Client: The binder covers a strand of bacterial citrate lyase subunit beta, along with a neighboring helix and nearby loops.

The target is: MKTLNKHRMRRSMLFVPGANAAMVSNAFIYQADALMFDLEDSVILREKDAARRLVYHALQHPLYQEVETIVRVNALDSAYGLADLQAVVRGGADIVRLPKTDTAQDVVDMERENRRH

The starting minibinder is: GEEIRRIPVDFEITKNGKTYRYKAILTLIFIDDELVKVKILLILTKEQRENDPREEIIDYFKFSGFIVDLRVYYN

In silico complex, binder last:
């Protein structure tokens, strides 16, 4: 006789690569508690602008208003991050996730130490 | 025209091999469709006050080339 499972109330989150047009267009079908659209590590550089546009338009679909939407944007100090942030906010995402940024501080520290004169 | 948007954000900062998750609310201010200012309301729990990420957040946003205004709310 099986014991009752008390874990049924866990939140599910579906990870959706932003350049995958089929997943971005259909992710609401999977009935997850939240969707995370990724514009960062799952998207190659050549596809960053296209992924941004796909996610921007998908976020405006009426069925995505019924699920929590989270978008991970590229680093704000990269060539893509500000455009990502603006599109995602204007597209109506519920939450933005910022990527880790240790690299930017390391570069600044190295530049200061390398200056002589 | 001026346009103002607000959005919750989350992010992670790694210090001494430990990863800490923080939350903030961004207020984005656009003039003529150009983002000109970001206001950041950092929300810290009681436990997070000893690992206040303010300097890391300020450094993170400095590279964006726009005006950044950061405030802290202690929850």

Consultant: All structures and binding effects here come from computed models of the complex, not from measurement. Each mutant is compared with the template, meaning the best design so far. In our discussion, residues numbered 72 and above are the target's, and lower numbers are the binder's.

Client: What does I7E do?

Consultant: I7, on the binder's first strand, nestles against the target's V89, A93, D94, I95 and V96. The calculation disfavors the substitution. The binder sits differently, and glutamate keeps only V89, probably because a charge suits this largely nonpolar patch poorly.

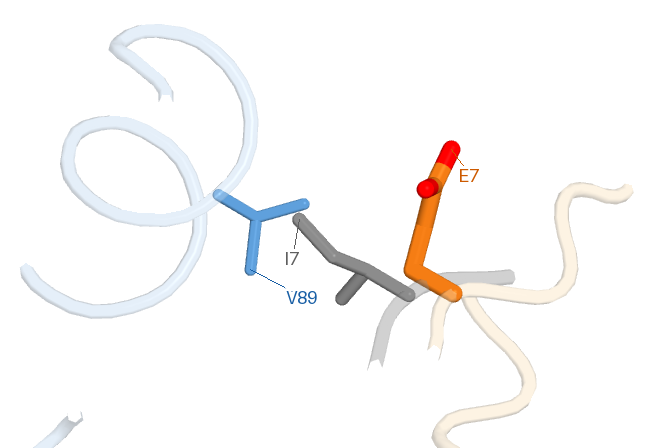
I7E near V89, with the old binder laid onto the new pose; old side chains are gray, new ones orange and target residues blue. The close-ups each come from a single predicted structure, whose polar contacts are dashed; the description keeps to bonds found in a majority of the models.

Client: And F30S?

Consultant: F30, on the second strand, rests against Q86 and R90 of the target helix. Serine is strongly disfavored, and the binder cannot be placed reliably. A small polar group presumably cannot replace the ring's broad surface.

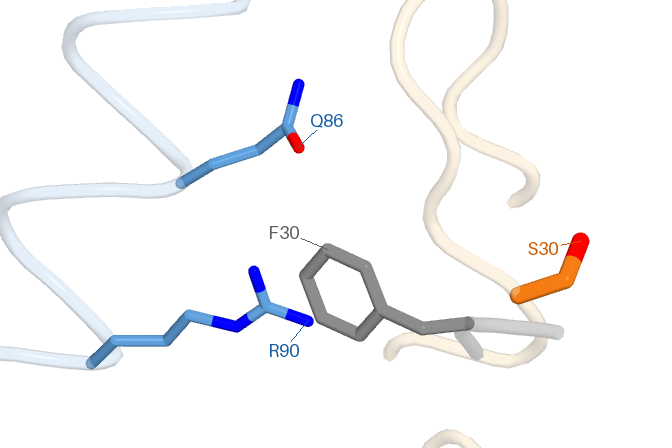
F30S overlaid on the earlier pose, beside Q86 and R90.

Client: What about E12V, L28K and D33E together?

Consultant: E12 grazes K100, second-strand L28 lies against L85 and V89, and loop residue D33 forms a salt bridge with R90. This mutant is heavily disfavored, with no dependable binding mode. Lysine facing hydrophobic residues is a plausible cause, though it is not isolated.

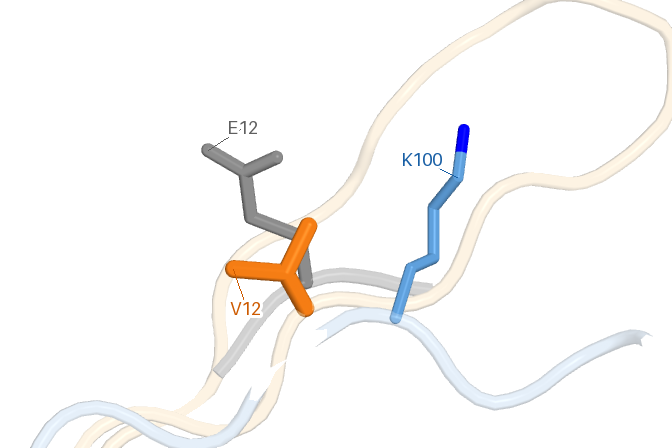
E12V overlaid on the earlier pose, near K100.

Client: How does F30L fare?

Consultant: Exchanging the ring on Q86 and R90 for leucine is disfavored. The binder shifts and L30 holds only Q86, while D33 gains a backbone hydrogen bond to that residue. Leucine seems to supply only part of the ring's packing.

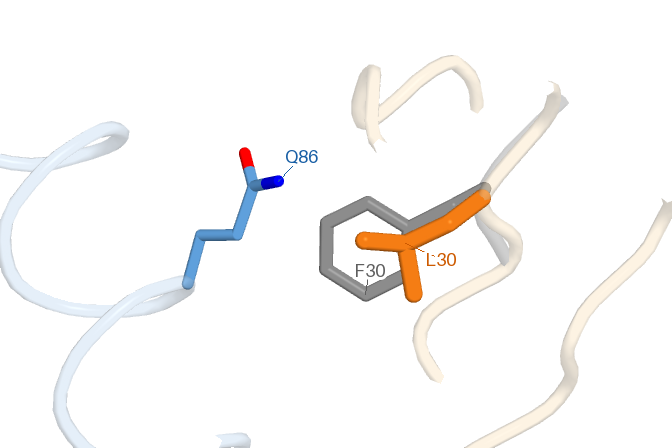
F30L beside Q86, with the old binder laid onto the new pose.

Client: Suppose we combine D10W, F30Q and S64L.

Consultant: D10 pairs its backbone with V96 and L98 and its charge with R97. F30 covers Q86 and R90, and S64, in the second helix, has no stable partner. The calculation strongly disfavors the set and finds no convincing arrangement. Losing either the salt bridge or the ring could contribute.

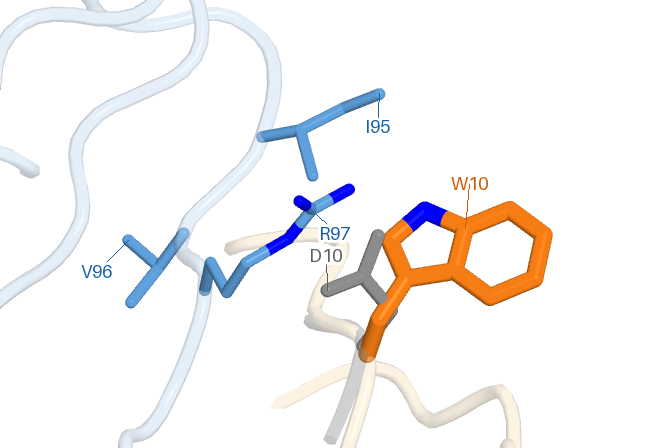
D10W overlaid on the earlier pose, with I95, V96 and R97.

Client: And F30Q alone?

Consultant: It removes the same ring from Q86 and R90, and is also strongly disfavored, leaving the placement uncertain. Polar glutamine here is enough to do the damage, so the triple mutant says little about D10W or S64L.

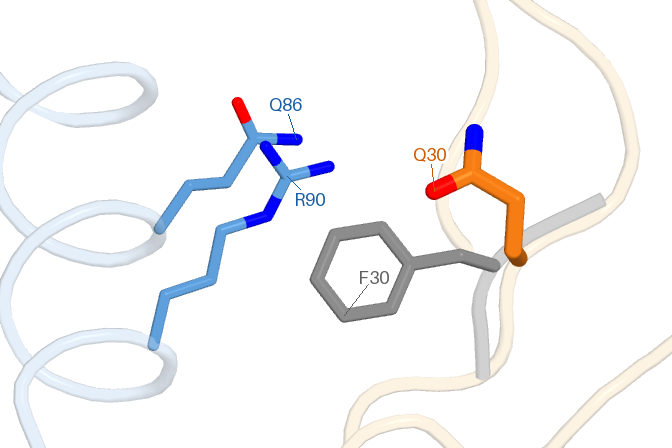
F30Q with Q86 and R90.

Client: What happens with D33I?

Consultant: D33 pairs with R90, yet the calculation is indifferent to its replacement. Isoleucine only brushes Q86 and R90, and a shift brings the binder's R5 near the similarly charged R90. The salt bridge appears dispensable, and the template stays.

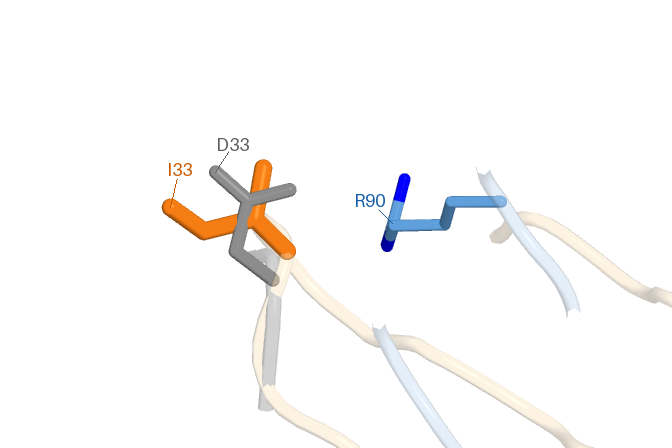
D33I near R90, with the old binder laid onto the new pose.

Client: How about E3L, L35N and F63H?

Consultant: E3 forms a salt bridge with R90, third-strand L35 touches Q86, and F63 in the second helix meets V108. The combination is sharply disfavored. No trustworthy complex emerges, so lost charge pairing cannot be separated from lost packing.

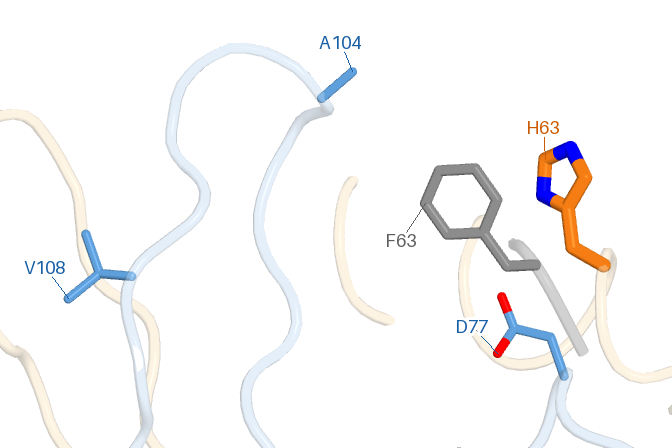
F63H with D77, A104 and V108.

Client: And V9M, F30D and S64I?

Consultant: V9 contacts V96, F30 leans on Q86 and R90, and S64 lacks a regular contact. This mutant is strongly disfavored, without a settled position. Aspartate is a likely culprit, given the other polar replacements of F30, but its companions may contribute.

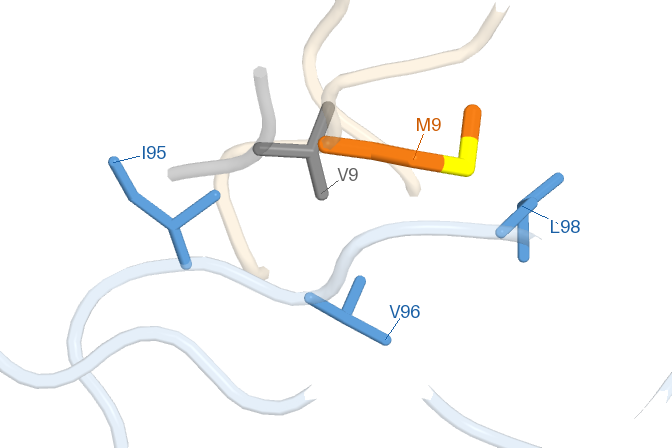
V9M among I95, V96 and L98.

Client: What does F63R give?

Consultant: F63 sits against V108. Arginine is favored by the calculation, and this mutant becomes the template. R63 forms a salt bridge with D77 in a target loop. As the binder shifts, L26 leaves L85, D10 settles against R97, and E12 gains backbone hydrogen bonds with L98 and K100. Both the charge pair and the longer strand pairing may help.

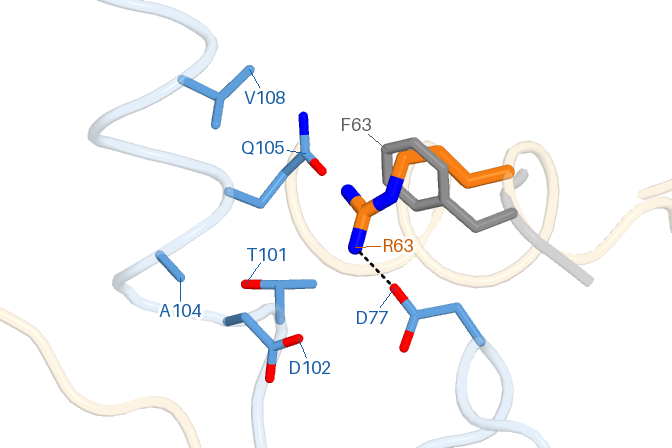
F63R with D77, V108 and nearby target residues.

Client: From there, what about P8M, E56Y and R63H?

Consultant: P8 bonds to the backbone of V96, E56 in the second helix has no consistent partner, and R63 pairs with D77. The result is neutral, so none is kept. M8 adds contact with I95 and Y56 with T101, while H63 touches D77 without a salt bridge and E12 loses its bond to L98. Gains and losses may cancel.

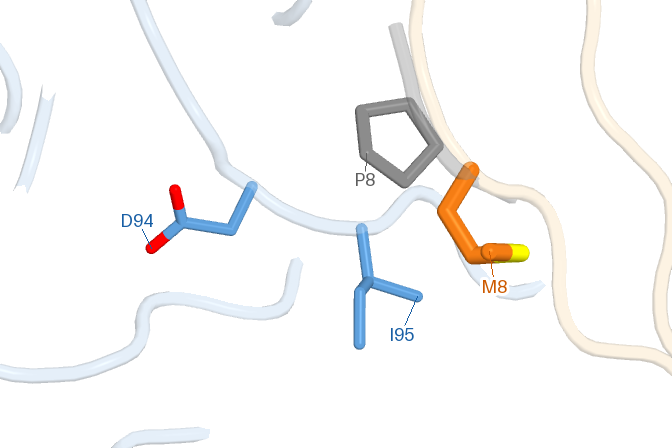
P8M beside D94 and I95.

Client: And E12I, L28A and E56K?

Consultant: E12 now pairs with R97 and bonds to the backbone of L98 and K100. L28 covers L85 and V89, and E56 remains unengaged. The calculation disfavors this by a wide margin. I12 bonds to the backbone of T101 but lacks the salt bridge, A28 scarcely reaches V89, and K56 finds no partner. New helix contacts from F30 and L35 apparently cannot compensate.

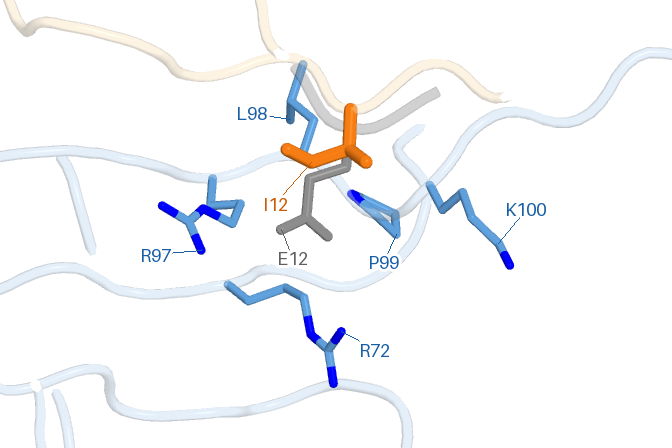
E12I with R72, R97, L98, P99 and K100.

Client: What of L28Y, Y60K and R63N?

Consultant: L28 meets L85 and V89, and R63 pairs with D77. Y60 lies against L76 and T101 and hydrogen-bonds to the backbone of L76 and P99. The trio is heavily disfavored, with no reliable docking. Crowding at the target helix or weakened loop contacts could be responsible.

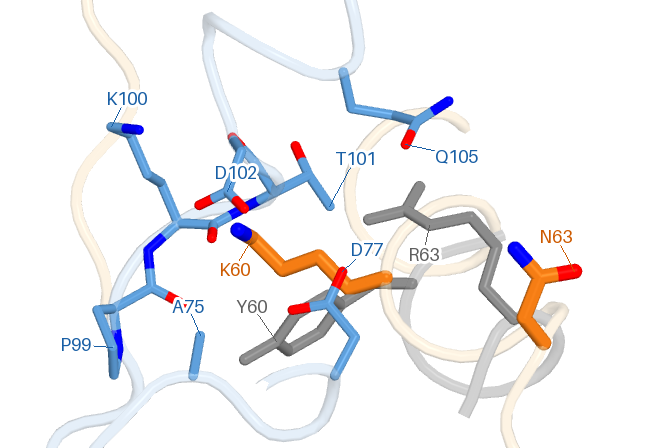
Y60K and R63N overlaid on the earlier pose, near D77, P99 and T101.

Client: How does F30K compare?

Consultant: In this template F30 rests on Q86. Lysine is strongly disfavored and leaves the binding mode unresolved. It probably sacrifices ring packing while bringing positive charge near R90.

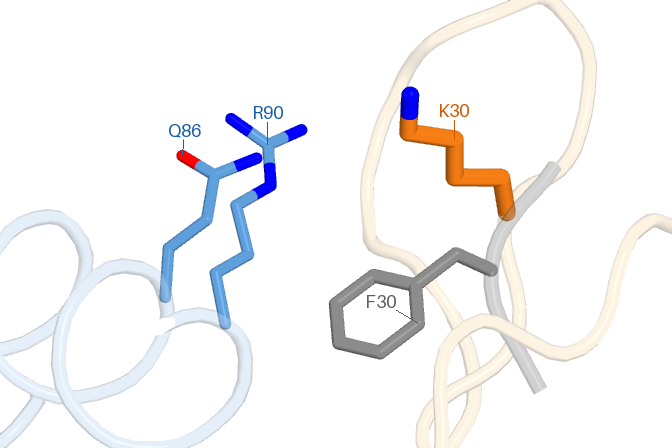
F30K with Q86 and R90.

Client: And P8K?

Consultant: P8 makes a backbone hydrogen bond with V96. The calculation favors lysine, which joins F63R in the template. K8 keeps that bond and adds packing against I95. Its long side chain may help, and lysine generally fits a strand better than proline does.

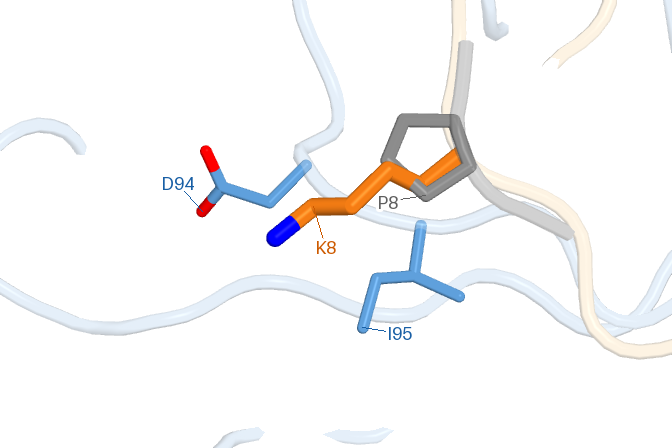
P8K beside D94 and I95.

Client: What does S64L do by itself?

Consultant: S64 only skims L76 and D77. Leucine is neither favored nor disfavored, so the template stands. L64 packs against both residues, but R63 loses its salt bridge and Y60 its bond to P99, possibly offsetting the gain.

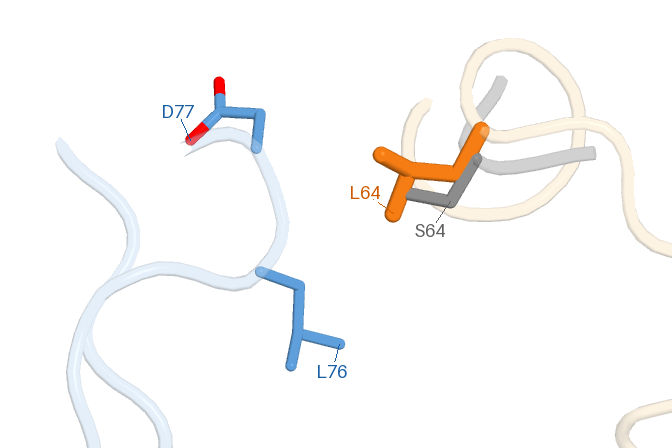
S64L beside L76 and D77.

Client: And V9F?

Consultant: V9 now touches L98. Phenylalanine is strongly disfavored. The ring reaches V96 and L98, but the binder moves, and E12 loses its salt bridge with R97 and its backbone bond to L98. The bulk may pry the paired strands apart.

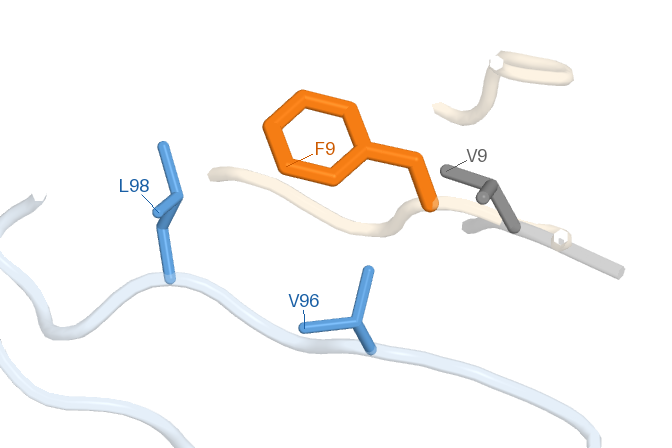
V9F with V96 and L98.

Client: What about V9A, E56Y and S64L?

Consultant: V9 contacts L98, while E56 lightly touches K100 and S64 grazes L76 and D77. This mutant is favored, and all three substitutions enter the template. A9 makes only glancing contacts, Y56 lies against K100 and D102, and L64 against L76 and D77. E12 switches its salt bridge from R97 to R72. Easier strand pairing and added packing may both matter.

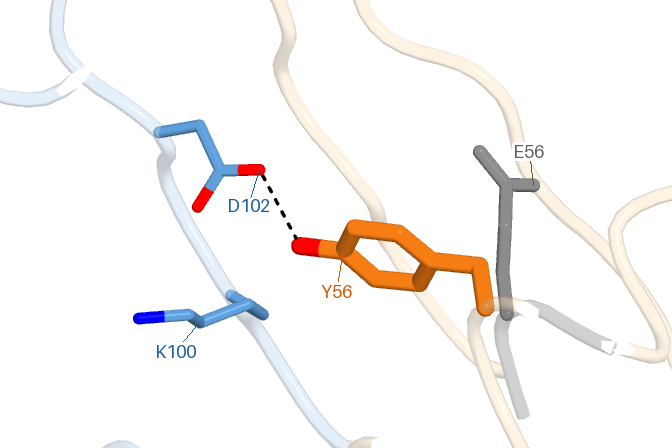
E56Y with K100 and D102.

Client: What if A9V restores the valine?

Consultant: A9 hardly reaches I95, V96 and L98. The calculation disfavors the reversal, so alanine stays. Valine regains L98, but E12 loses its R72 salt bridge and L98 backbone bond, although new bonds form to T101. This isolates a benefit from alanine, probably room for the strands to pair.

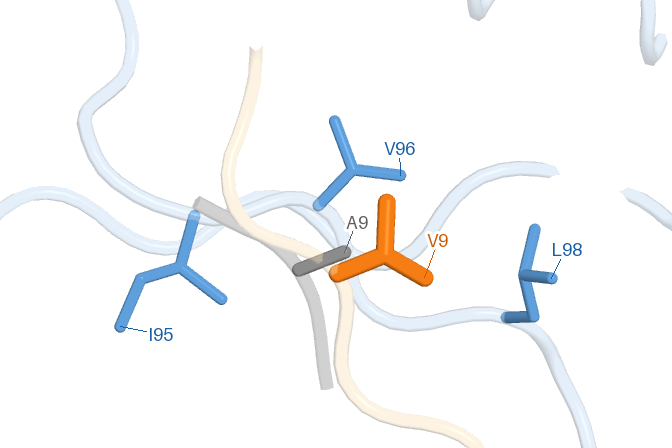
A9V among I95, V96 and L98.

Client: Which design comes out best overall?

Consultant: The one carrying P8K, V9A, E56Y, F63R and S64L. It is strongly favored over the start, and its interface is predicted with confidence.

Its sequence is: GEEIRRIKADFEITKNGKTYRYKAILTLIFIDDELVKVKILLILTKEQRENDPREYIIDYFKRLGFIVDLRVYYN

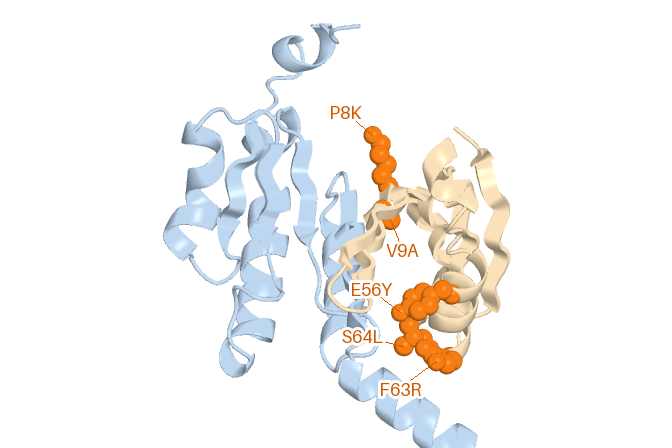
The final complex, with the target pale blue, the binder pale orange and side chains that differ from the start as orange spheres.

Client: So what does this target want from a binder?

Consultant: The predictions favor a strand that pairs backbone to backbone with the target's V96, L98, K100 and D102, through binder positions 8, 10, 12 and 14. Along it they prefer hydrophobic isoleucine at 7, lysine over proline at 8, and small alanine at 9. Acidic D10 and E12 complement the target's R97 and R72, though neither is changed alone.

Against the target helix, phenylalanine at 30 is preferred to every replacement tried. Leucine at 28 also looks worth keeping, on the evidence of combined substitutions. In the binder's second helix, arginine is favored over phenylalanine at 63, although its salt bridge does not persist in the final model. There Y60, F61 and L64 cover the target loop around L76, and Y56 meets K100 and D102, with Y56 and L64 favored only as part of a group.

For predicted binding, avoid a negative charge at 7, bulk at 9, and polar or charged side chains at 30.